Substitutions in a minibinder against a bacterial Cu(I)-responsive transcriptional regulator

Target sequence: MNGLLNIGEAAARSGVSAKMLRHYESLGLLGEVSRTDAGYRQYSEREVHILRFIRRGRDLGFSMAEIAELLKLWQDRRRASSQVKKIAQAHIADLDRRLAEMQAMRQTLLQLTQCCHGDERPDCPILDGLAGGPAAE

Starting binder sequence: GRVARERAEAKKNLKELAKELRNAKKASPRKRRRLERHFRKAERAANSEDFSRTVWIDRAVDFFEVLDAEDD

Co-folded model of the target and the binder:
Amino acid sequence: MNGLLNIGEAAARSGVSAKMLRHYESLGLLGEVSRTDAGYRQYSEREVHILRFIRRGRDLGFSMAEIAELLKLWQDRRRASSQVKKIAQAHIADLDRRLAEMQAMRQTLLQLTQCCHGDERPDCPILDGLAGGPAAE
Amino acid sequence: GRVARERAEAKKNLKELAKELRNAKKASPRKRRRLERHFRKAERAANSEDFSRTVWIDRAVDFFEVLDAEDD
Repeated sequence: MNGLLNIGEAAARSGVSAKMLRHYESLGLLGEVSRTDAGYRQYSEREVHILRFIRRGRDLGFSMAEIAELLKLWQDRRRASSQVKKIAQAHIADLDRRLAEMQAMRQTLLQLTQCCHGDERPDCPILDGLAGGPAAE
Repeated sequence: GRVARERAEAKKNLKELAKELRNAKKASPRKRRRLERHFRKAERAANSEDFSRTVWIDRAVDFFEVLDAEDD
């Protein structure tokens, strides 16, 4: 029984909820999971490592498609480093693009807020900017 | 081969997603519409002529995340 865990223990050790753990298992991301004679699932350190890998990838903003690819490369141990680097570099570029978009949105709201008088009006540039943007200048 | 087995497994799992969708009849109309949208995406991925296991997994996880989300 060394290192064998029930679903609650595996969830706690991995930081993945028990519900999502079962979903990942059903999708084949954990491989074959052994069972007790009574039919309960048993999880080893291998499954916990895979779950932690998935959780960390989710925390970094990778899609599940990217995580599934990275997981395959991690488990294959062959020629993984250049492919992993390419996937990570593409993700960094995507994160940079998303950061720039968020910074632009933040800057737009700051400018609209600075132009809004807040108390009298007559126009509200924040609402005008949201309403359709054809007056966006 | 391997792609055929993976596709068959995805289609089997798609049936389980369909069961979850049917069992979610008490979910709010908004949640049900979101579940149906994500189910259709997973269905298209599972049945795609250009089947990709990683795309299928991505769509299936999207469905499960909506299923497990609370809208209380």

All structures and outcomes described here come from computational prediction rather than measurement, and real binding may differ.

1. For the R53M variant, binding is predicted to be far worse than for the starting design. Arg53, in the binder's third helix, hydrogen bonds to the backbone of target Leu27 and Gly28, whereas methionine only grazes Leu27. Its side chain cannot donate hydrogen bonds, which probably leaves this stretch of target backbone without a partner.

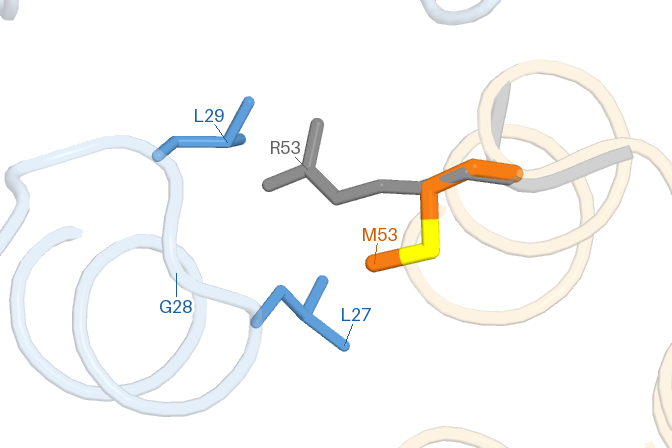
R53M beside target Leu27, Gly28 and Leu29, with the old side chain gray, the new one orange and the target's residues blue. Dashes in these pictures mark polar contacts in a single prediction; a bond that most other predictions lack is treated as absent in the text.

2. Predicted binding by the N13R variant falls far behind that of the best design so far, still the starting sequence. Asn13, in the binder's first helix, hydrogen bonds to the backbone of target Ser26. With arginine, the complex cannot be modelled reliably. A short amide may fit this backbone contact in a way that a long, charged side chain cannot.

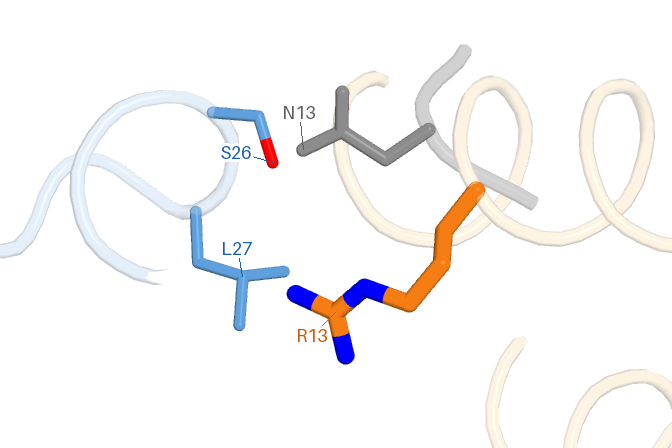
N13R laid onto the earlier design's pose, near target Ser26 and Leu27.

3. Set against the best design so far, the A60L variant is predicted to bind about equally well. Binder Ala60 rests on target Leu27, whereas leucine meets target His23 in a shifted pose. Binder Glu20 gains a salt bridge to target Lys19, but Asn13 loses its hydrogen bond and Val61 leaves target Tyr24. Gains and losses seem to cancel, and alanine stays.

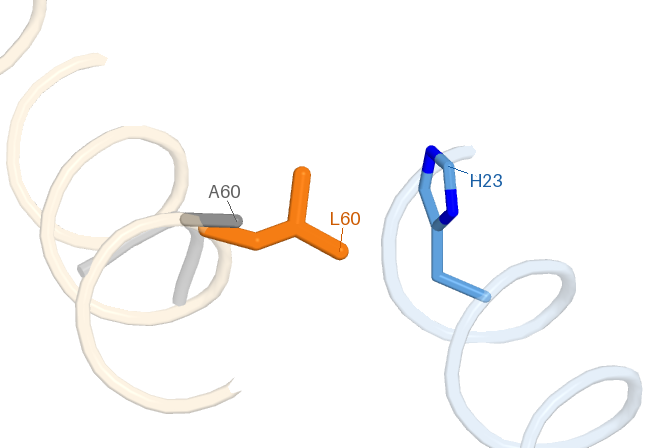
A60L near target His23, with the old binder laid onto the new pose.

4. T54M is expected to make the binder much less sticky toward the target. Thr54, in the binder's third helix, lies against target Ala65 and Ala68, and the methionine variant has no dependable predicted placement. Such small target residues let the helices approach closely, probably leaving too little room for a long side chain.

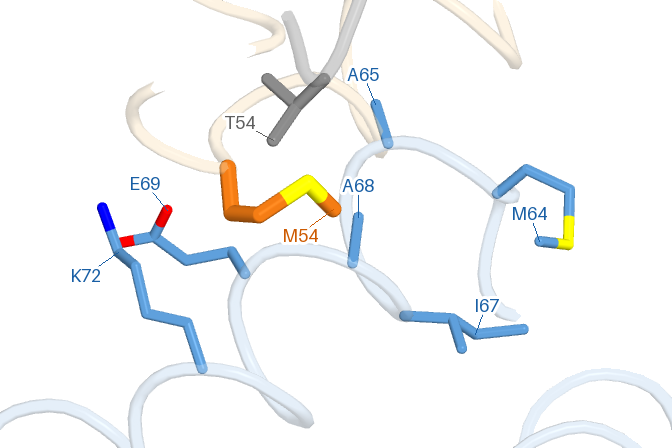
T54M laid onto the earlier design's pose, facing target Ala65, Ala68 and Glu69.

5. With D58N, the modelled interface binds far worse. Binder Asp58 nestles against target Met64 and Ala65 and hydrogen bonds to their backbone; with asparagine, the binder's position becomes uncertain. These target residues begin a helix, where exposed backbone NH groups favor a negative partner. As asparagine is nearly the same size, the loss of the carboxylate is the likely cause.

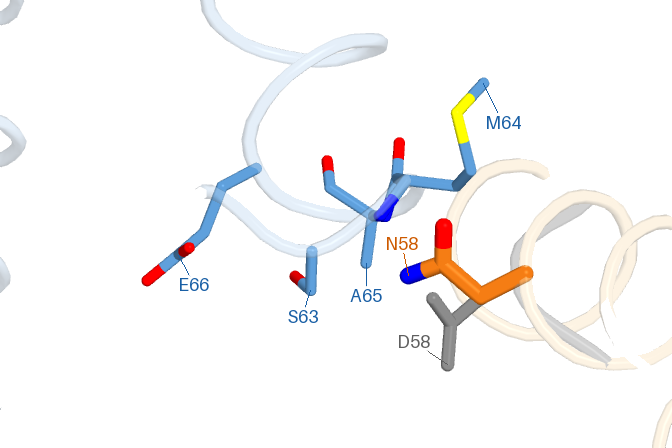
D58N laid onto the earlier design's pose, beside target Ser63, Met64 and Ala65.

6. Computed binding by the E65Y/D68N variant trails the best design so far by a wide margin. Binder Glu65 forms a salt bridge with target Arg58 and touches Met20, while binder Asp68 lies against target Lys19 and hydrogen bonds to His23. No trustworthy arrangement emerges for the variant. Removing both acids near basic target residues is plausibly costly, but this design cannot apportion the loss.

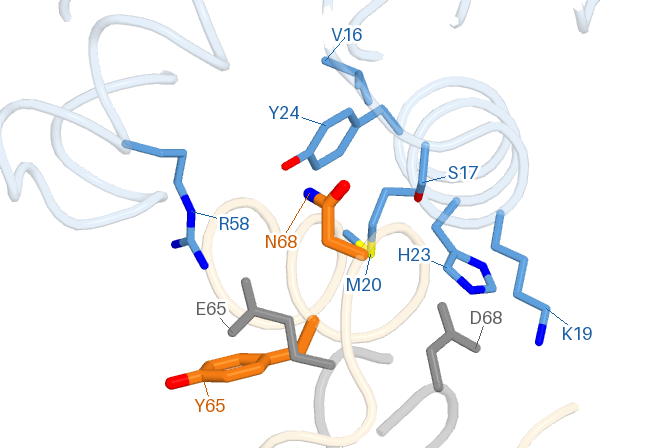
E65Y/D68N laid onto the earlier design's pose, near target Lys19, Met20, His23 and Arg58.

7. When the F64V variant is compared with the best design so far, its predicted binding is inferior. Binder Phe64 covers target His23 and Leu27. Valine touches Met20 and His23 but no longer reaches Leu27, and binder Asp68 loses its contacts with target Lys19 and His23. The broad ring appears to cover this surface better and may help hold neighboring contacts in place.

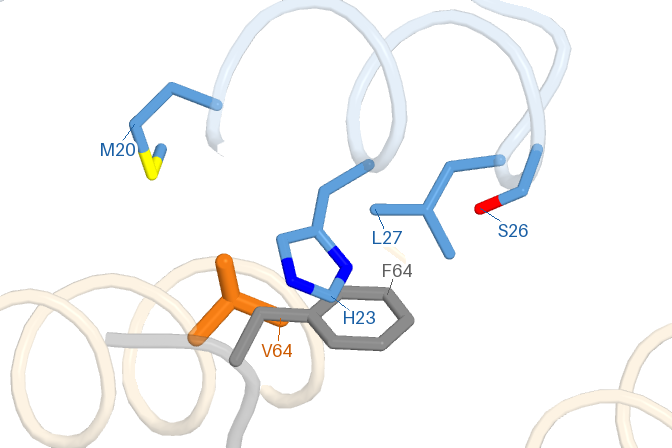
F64V among target Met20, His23, Ser26 and Leu27.

8. E9R makes the binder stickier toward the target in the prediction. Glu9, in the binder's first helix, only brushes target Ser26, whereas arginine rests against Gly28 in a target loop. Its greater reach may help, as may the reversed charge, although no salt bridge from Arg9 is seen. This variant becomes the best design so far, and the following designs are built on it.

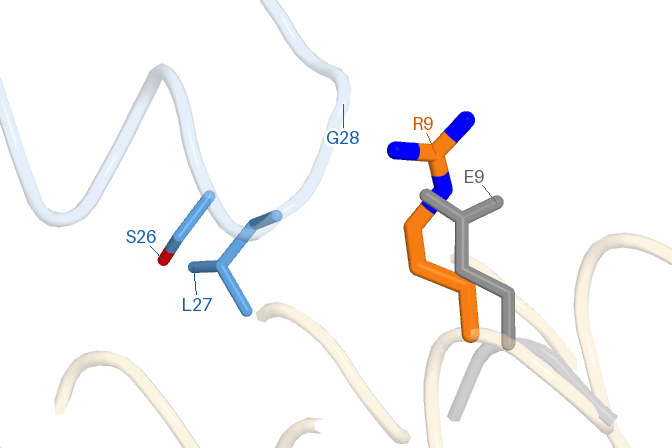
E9R beside target Ser26, Leu27 and Gly28.

9. For the N13D/R53A variant, much weaker binding is predicted. Aspartate loses the hydrogen bond that binder Asn13 makes to the backbone of target Ser26, perhaps because it lacks the amide's donor group. Binder Arg53 only skims the target once Arg9 is present, and alanine makes no lasting contact. Arg9 also leaves target Gly28. A new salt bridge from binder Asp62 to target Arg58 does not compensate, and the effects of the two substitutions cannot be separated.

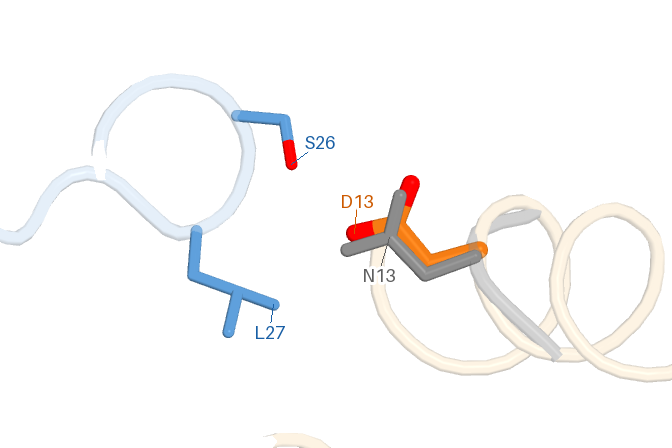
N13D near target Ser26 and Leu27, with the old binder laid onto the new pose.

10. Binding by the F64M variant is predicted to trail that of the best design so far. Methionine keeps the phenylalanine's contacts with target His23 and Leu27 and adds Met20, but binder Arg9 loses target Gly28 and Thr54 loses target Ala68. New salt bridges elsewhere do not rescue it. Taken with F64V, this suggests that a flat, rigid ring matters beyond hydrophobicity alone.

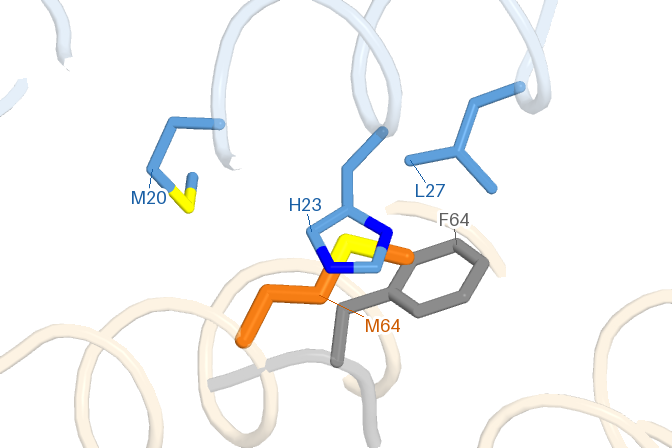
F64M against target Met20, His23 and Leu27.

11. Measured against the best design so far, the R9N/F64E variant has far inferior predicted binding. It gives up both the arginine that rests on target Gly28 and the ring that covers target His23 and Leu27, and the resulting complex is too uncertain to interpret. A carboxylate is a poor partner for leucine, which fits the other results at binder position 64, but R9N may also contribute.

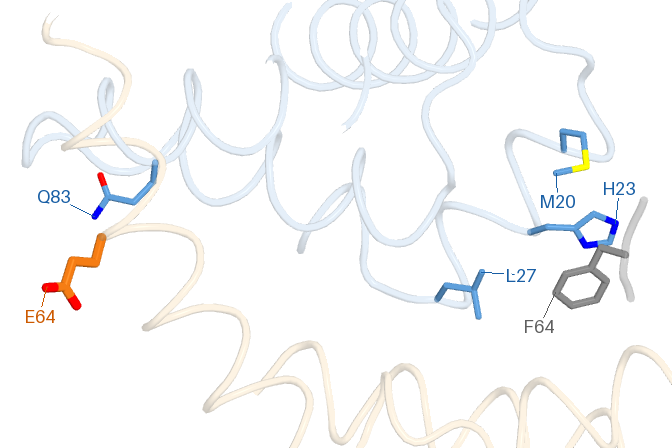
F64E laid onto the earlier design's pose, near target Met20, His23 and Leu27.

12. V61Y is predicted to leave the binder far less sticky toward the target. Val61, in the binder's third helix, fits against target Tyr24 and Met64. Tyrosine keeps Met64, trades Tyr24 for Leu27 and hydrogen bonds to target Arg58. However, binder Arg9, Thr54 and Trp56 lose their contacts with target Gly28, Ala68 and Leu27, respectively. The large ring probably disturbs the seating of the helix, outweighing its new bond.

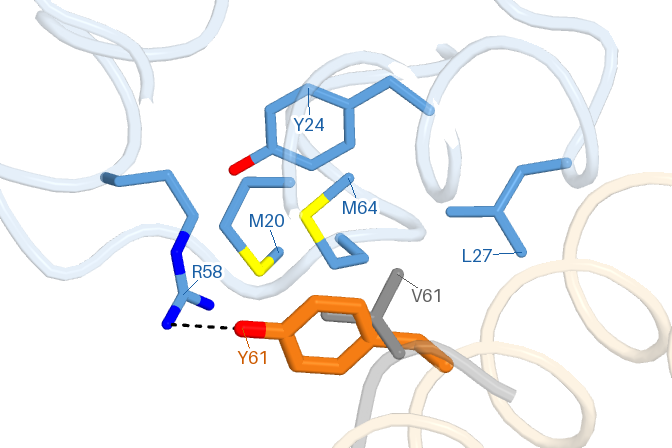
V61Y among target Tyr24, Leu27, Arg58 and Met64.

13. With N13L/R53V, the computed interface binds far worse. Leucine touches target Leu27 but cannot make the binder's hydrogen bond to the Ser26 backbone. Valine at position 53 has no persistent target contact, and binder Ala60 comes away from Leu27. Neither substitution is isolated, but the result agrees with the earlier ones in suggesting that this edge of the interface prefers its original polar side chains.

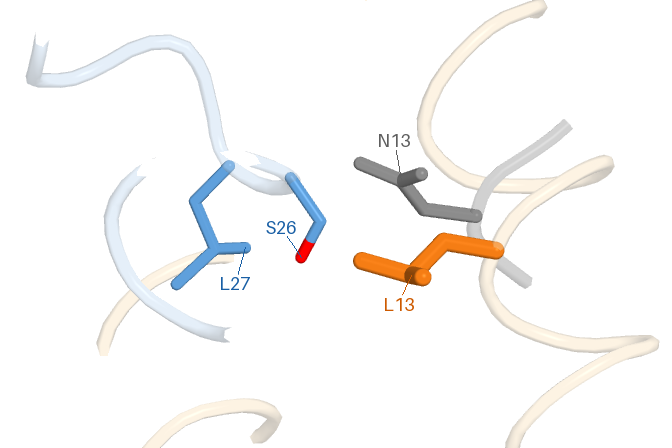
N13L beside target Ser26 and Leu27.

14. Predicted binding by the R9Y/V61Y variant lags far behind that of the best design so far. Binder Tyr9 retains the contact with target Gly28 and adds a hydrogen bond to the Gly31 backbone. Tyr61 again abandons target Tyr24 for Leu27 and Arg58, while binder Ile57 loses target Leu29 and Asp58 loses its bond to the target Met64 backbone. Because V61Y alone causes a large loss, this design says little about Tyr9.

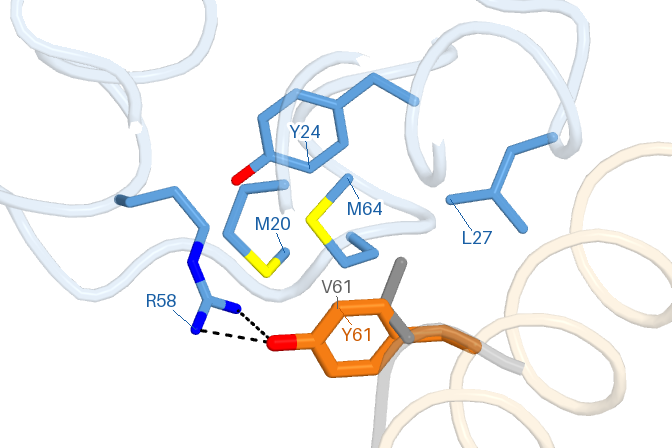
V61Y, in the double variant, among target Tyr24, Leu27, Arg58 and Met64.

15. The E65Y variant is set against the best design so far, and its modelled binding is far inferior. Tyrosine removes the salt bridge from binder Glu65 to target Arg58, and no reliable binding geometry is found. This substitution is therefore damaging without D68N, probably because a bulky neutral ring cannot replace the charge pair. The effect of D68N alone remains unknown.

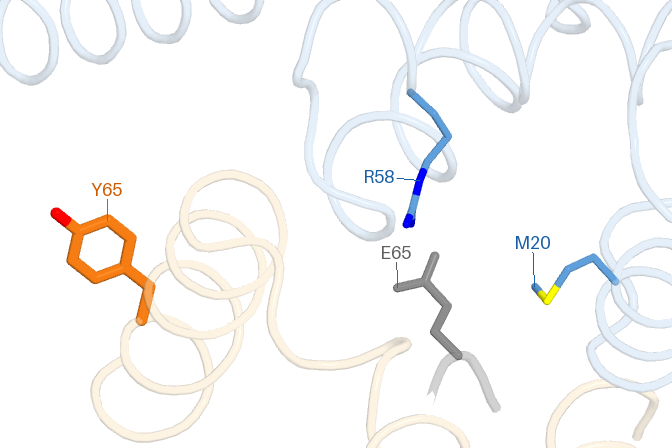
E65Y laid onto the earlier design's pose, near target Met20 and Arg58.

16. T54L renders the binder much less sticky toward the target, according to the prediction. In the best design so far, binder Thr54 sits against target Ala65, Ala68 and Glu69. Leucine, like methionine, leaves the docking uncertain. Two larger hydrophobic residues with the same result point to a shortage of space.

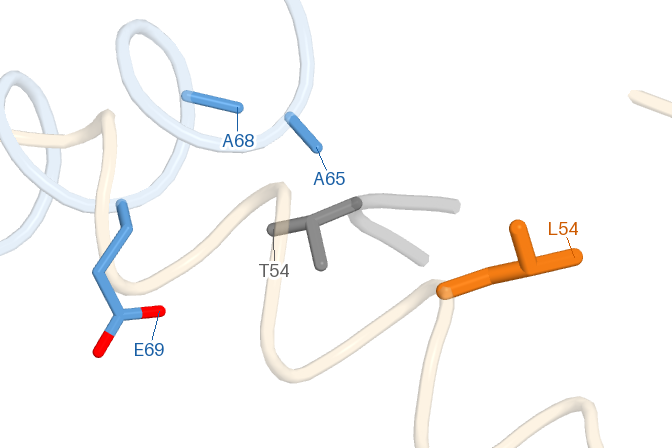
T54L laid onto the earlier design's pose, facing target Ala65, Ala68 and Glu69.

17. For the E65K variant, the interface is predicted to bind far worse. Lysine puts a positive charge where binder Glu65 paired with target Arg58, and it finds no stable partner. The pose shifts: binder Glu6 gains a salt bridge to target Lys72, but Asn13 loses its backbone hydrogen bond and Trp56 leaves target Leu27. Together with E65Y, this suggests that the position needs an acid.

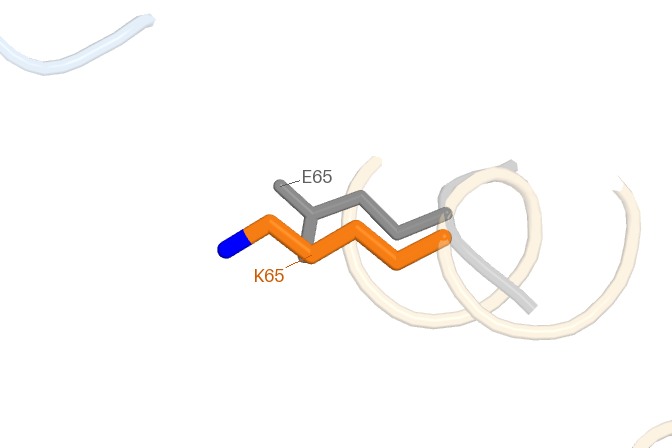
E65K, with the old binder laid onto the new pose and no target residue close enough to be drawn.

18. Binding by the I57V variant is expected to fall short of the best design so far. Valine, in the binder's third helix, touches target Leu29 and Met64 just as isoleucine does, so the local contacts do not explain the loss. Elsewhere, binder Arg9 leaves target Gly28 and Thr54 leaves target Ala68. The missing carbon may loosen the hydrophobic fit enough to alter the binder's seating.

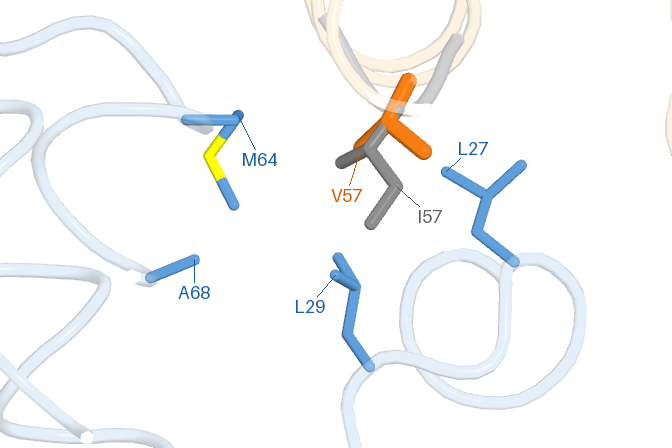
I57V among target Leu27, Leu29, Met64 and Ala68.

19. Compared with the best design so far, the T54A/D58E variant has superior predicted binding, and both substitutions are kept. Binder Ala54 stays against target Ala65 and Glu69 but gives up Ala68. Binder Glu58 lies on target Met64 and Ala65 and retains the hydrogen bond to the Ala65 backbone, though not to that of Met64. Arg9 loses target Gly28 and Ile57 loses target Met64, so added contacts do not account for the gain. A small residue at 54 and a retained acid at 58 fit the earlier results, but neither substitution can be credited alone.

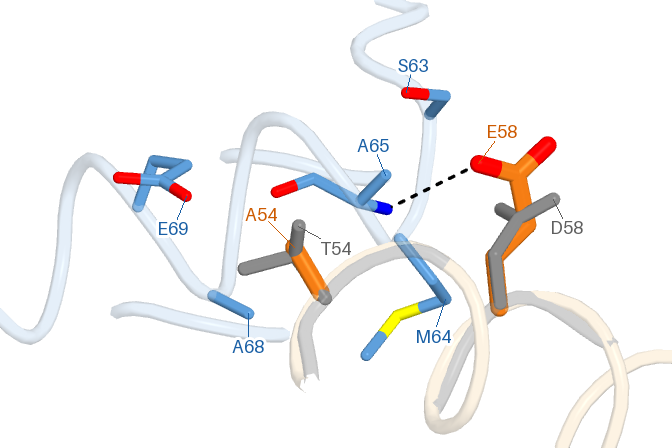
T54A/D58E facing target Ser63, Met64, Ala65, Ala68 and Glu69.

The best design overall is E9R/T54A/D58E. Its interface is modelled with confidence, and it is predicted to bind far better than the starting design.

Final binder sequence: GRVARERARAKKNLKELAKELRNAKKASPRKRRRLERHFRKAERAANSEDFSRAVWIERAVDFFEVLDAEDD

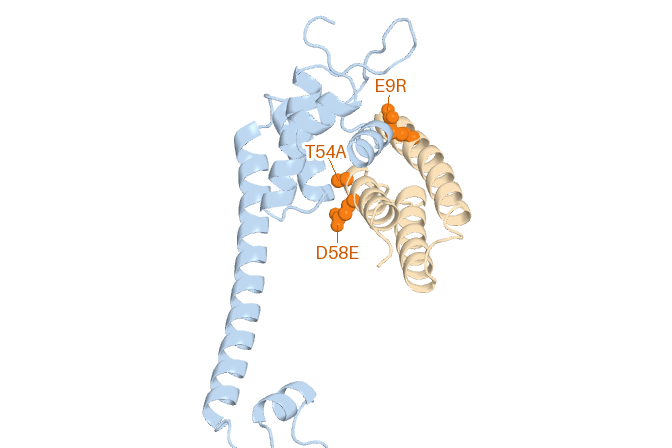
The whole final complex, with the target pale blue, the binder pale orange and the side chains that differ from the start as orange spheres.

The predictions favor a binder whose third helix lays a closely fitted hydrophobic face on the target. Binder Trp56 and Ala60 meet target Leu27, Ile57 meets Leu29 and Ala68, Val61 meets Tyr24 and Met64, and Phe64 covers His23 and Leu27. Isoleucine is preferred to valine at 57, a compact side chain at 61 and the aromatic ring at 64, while 60 tolerates leucine without benefit. Position 54, facing target Ala65, should stay small.

Around this face, the predictions favor an acid at binder position 58 for the start of the target helix at Met64 and Ala65, and another at 65 for target Arg58. Binder Asp68 contacts target Lys19 and His23, although it is never varied alone. Asparagine at 13 suits the target Ser26 backbone, and arginine is favored at 9 and 53, though neither holds a steady contact in the final model. The changes to avoid are added bulk at 54 or 61, loss of the negative charge at 58 or 65, replacement of Phe64, and removal of the hydrogen bond donors at 13 and 53.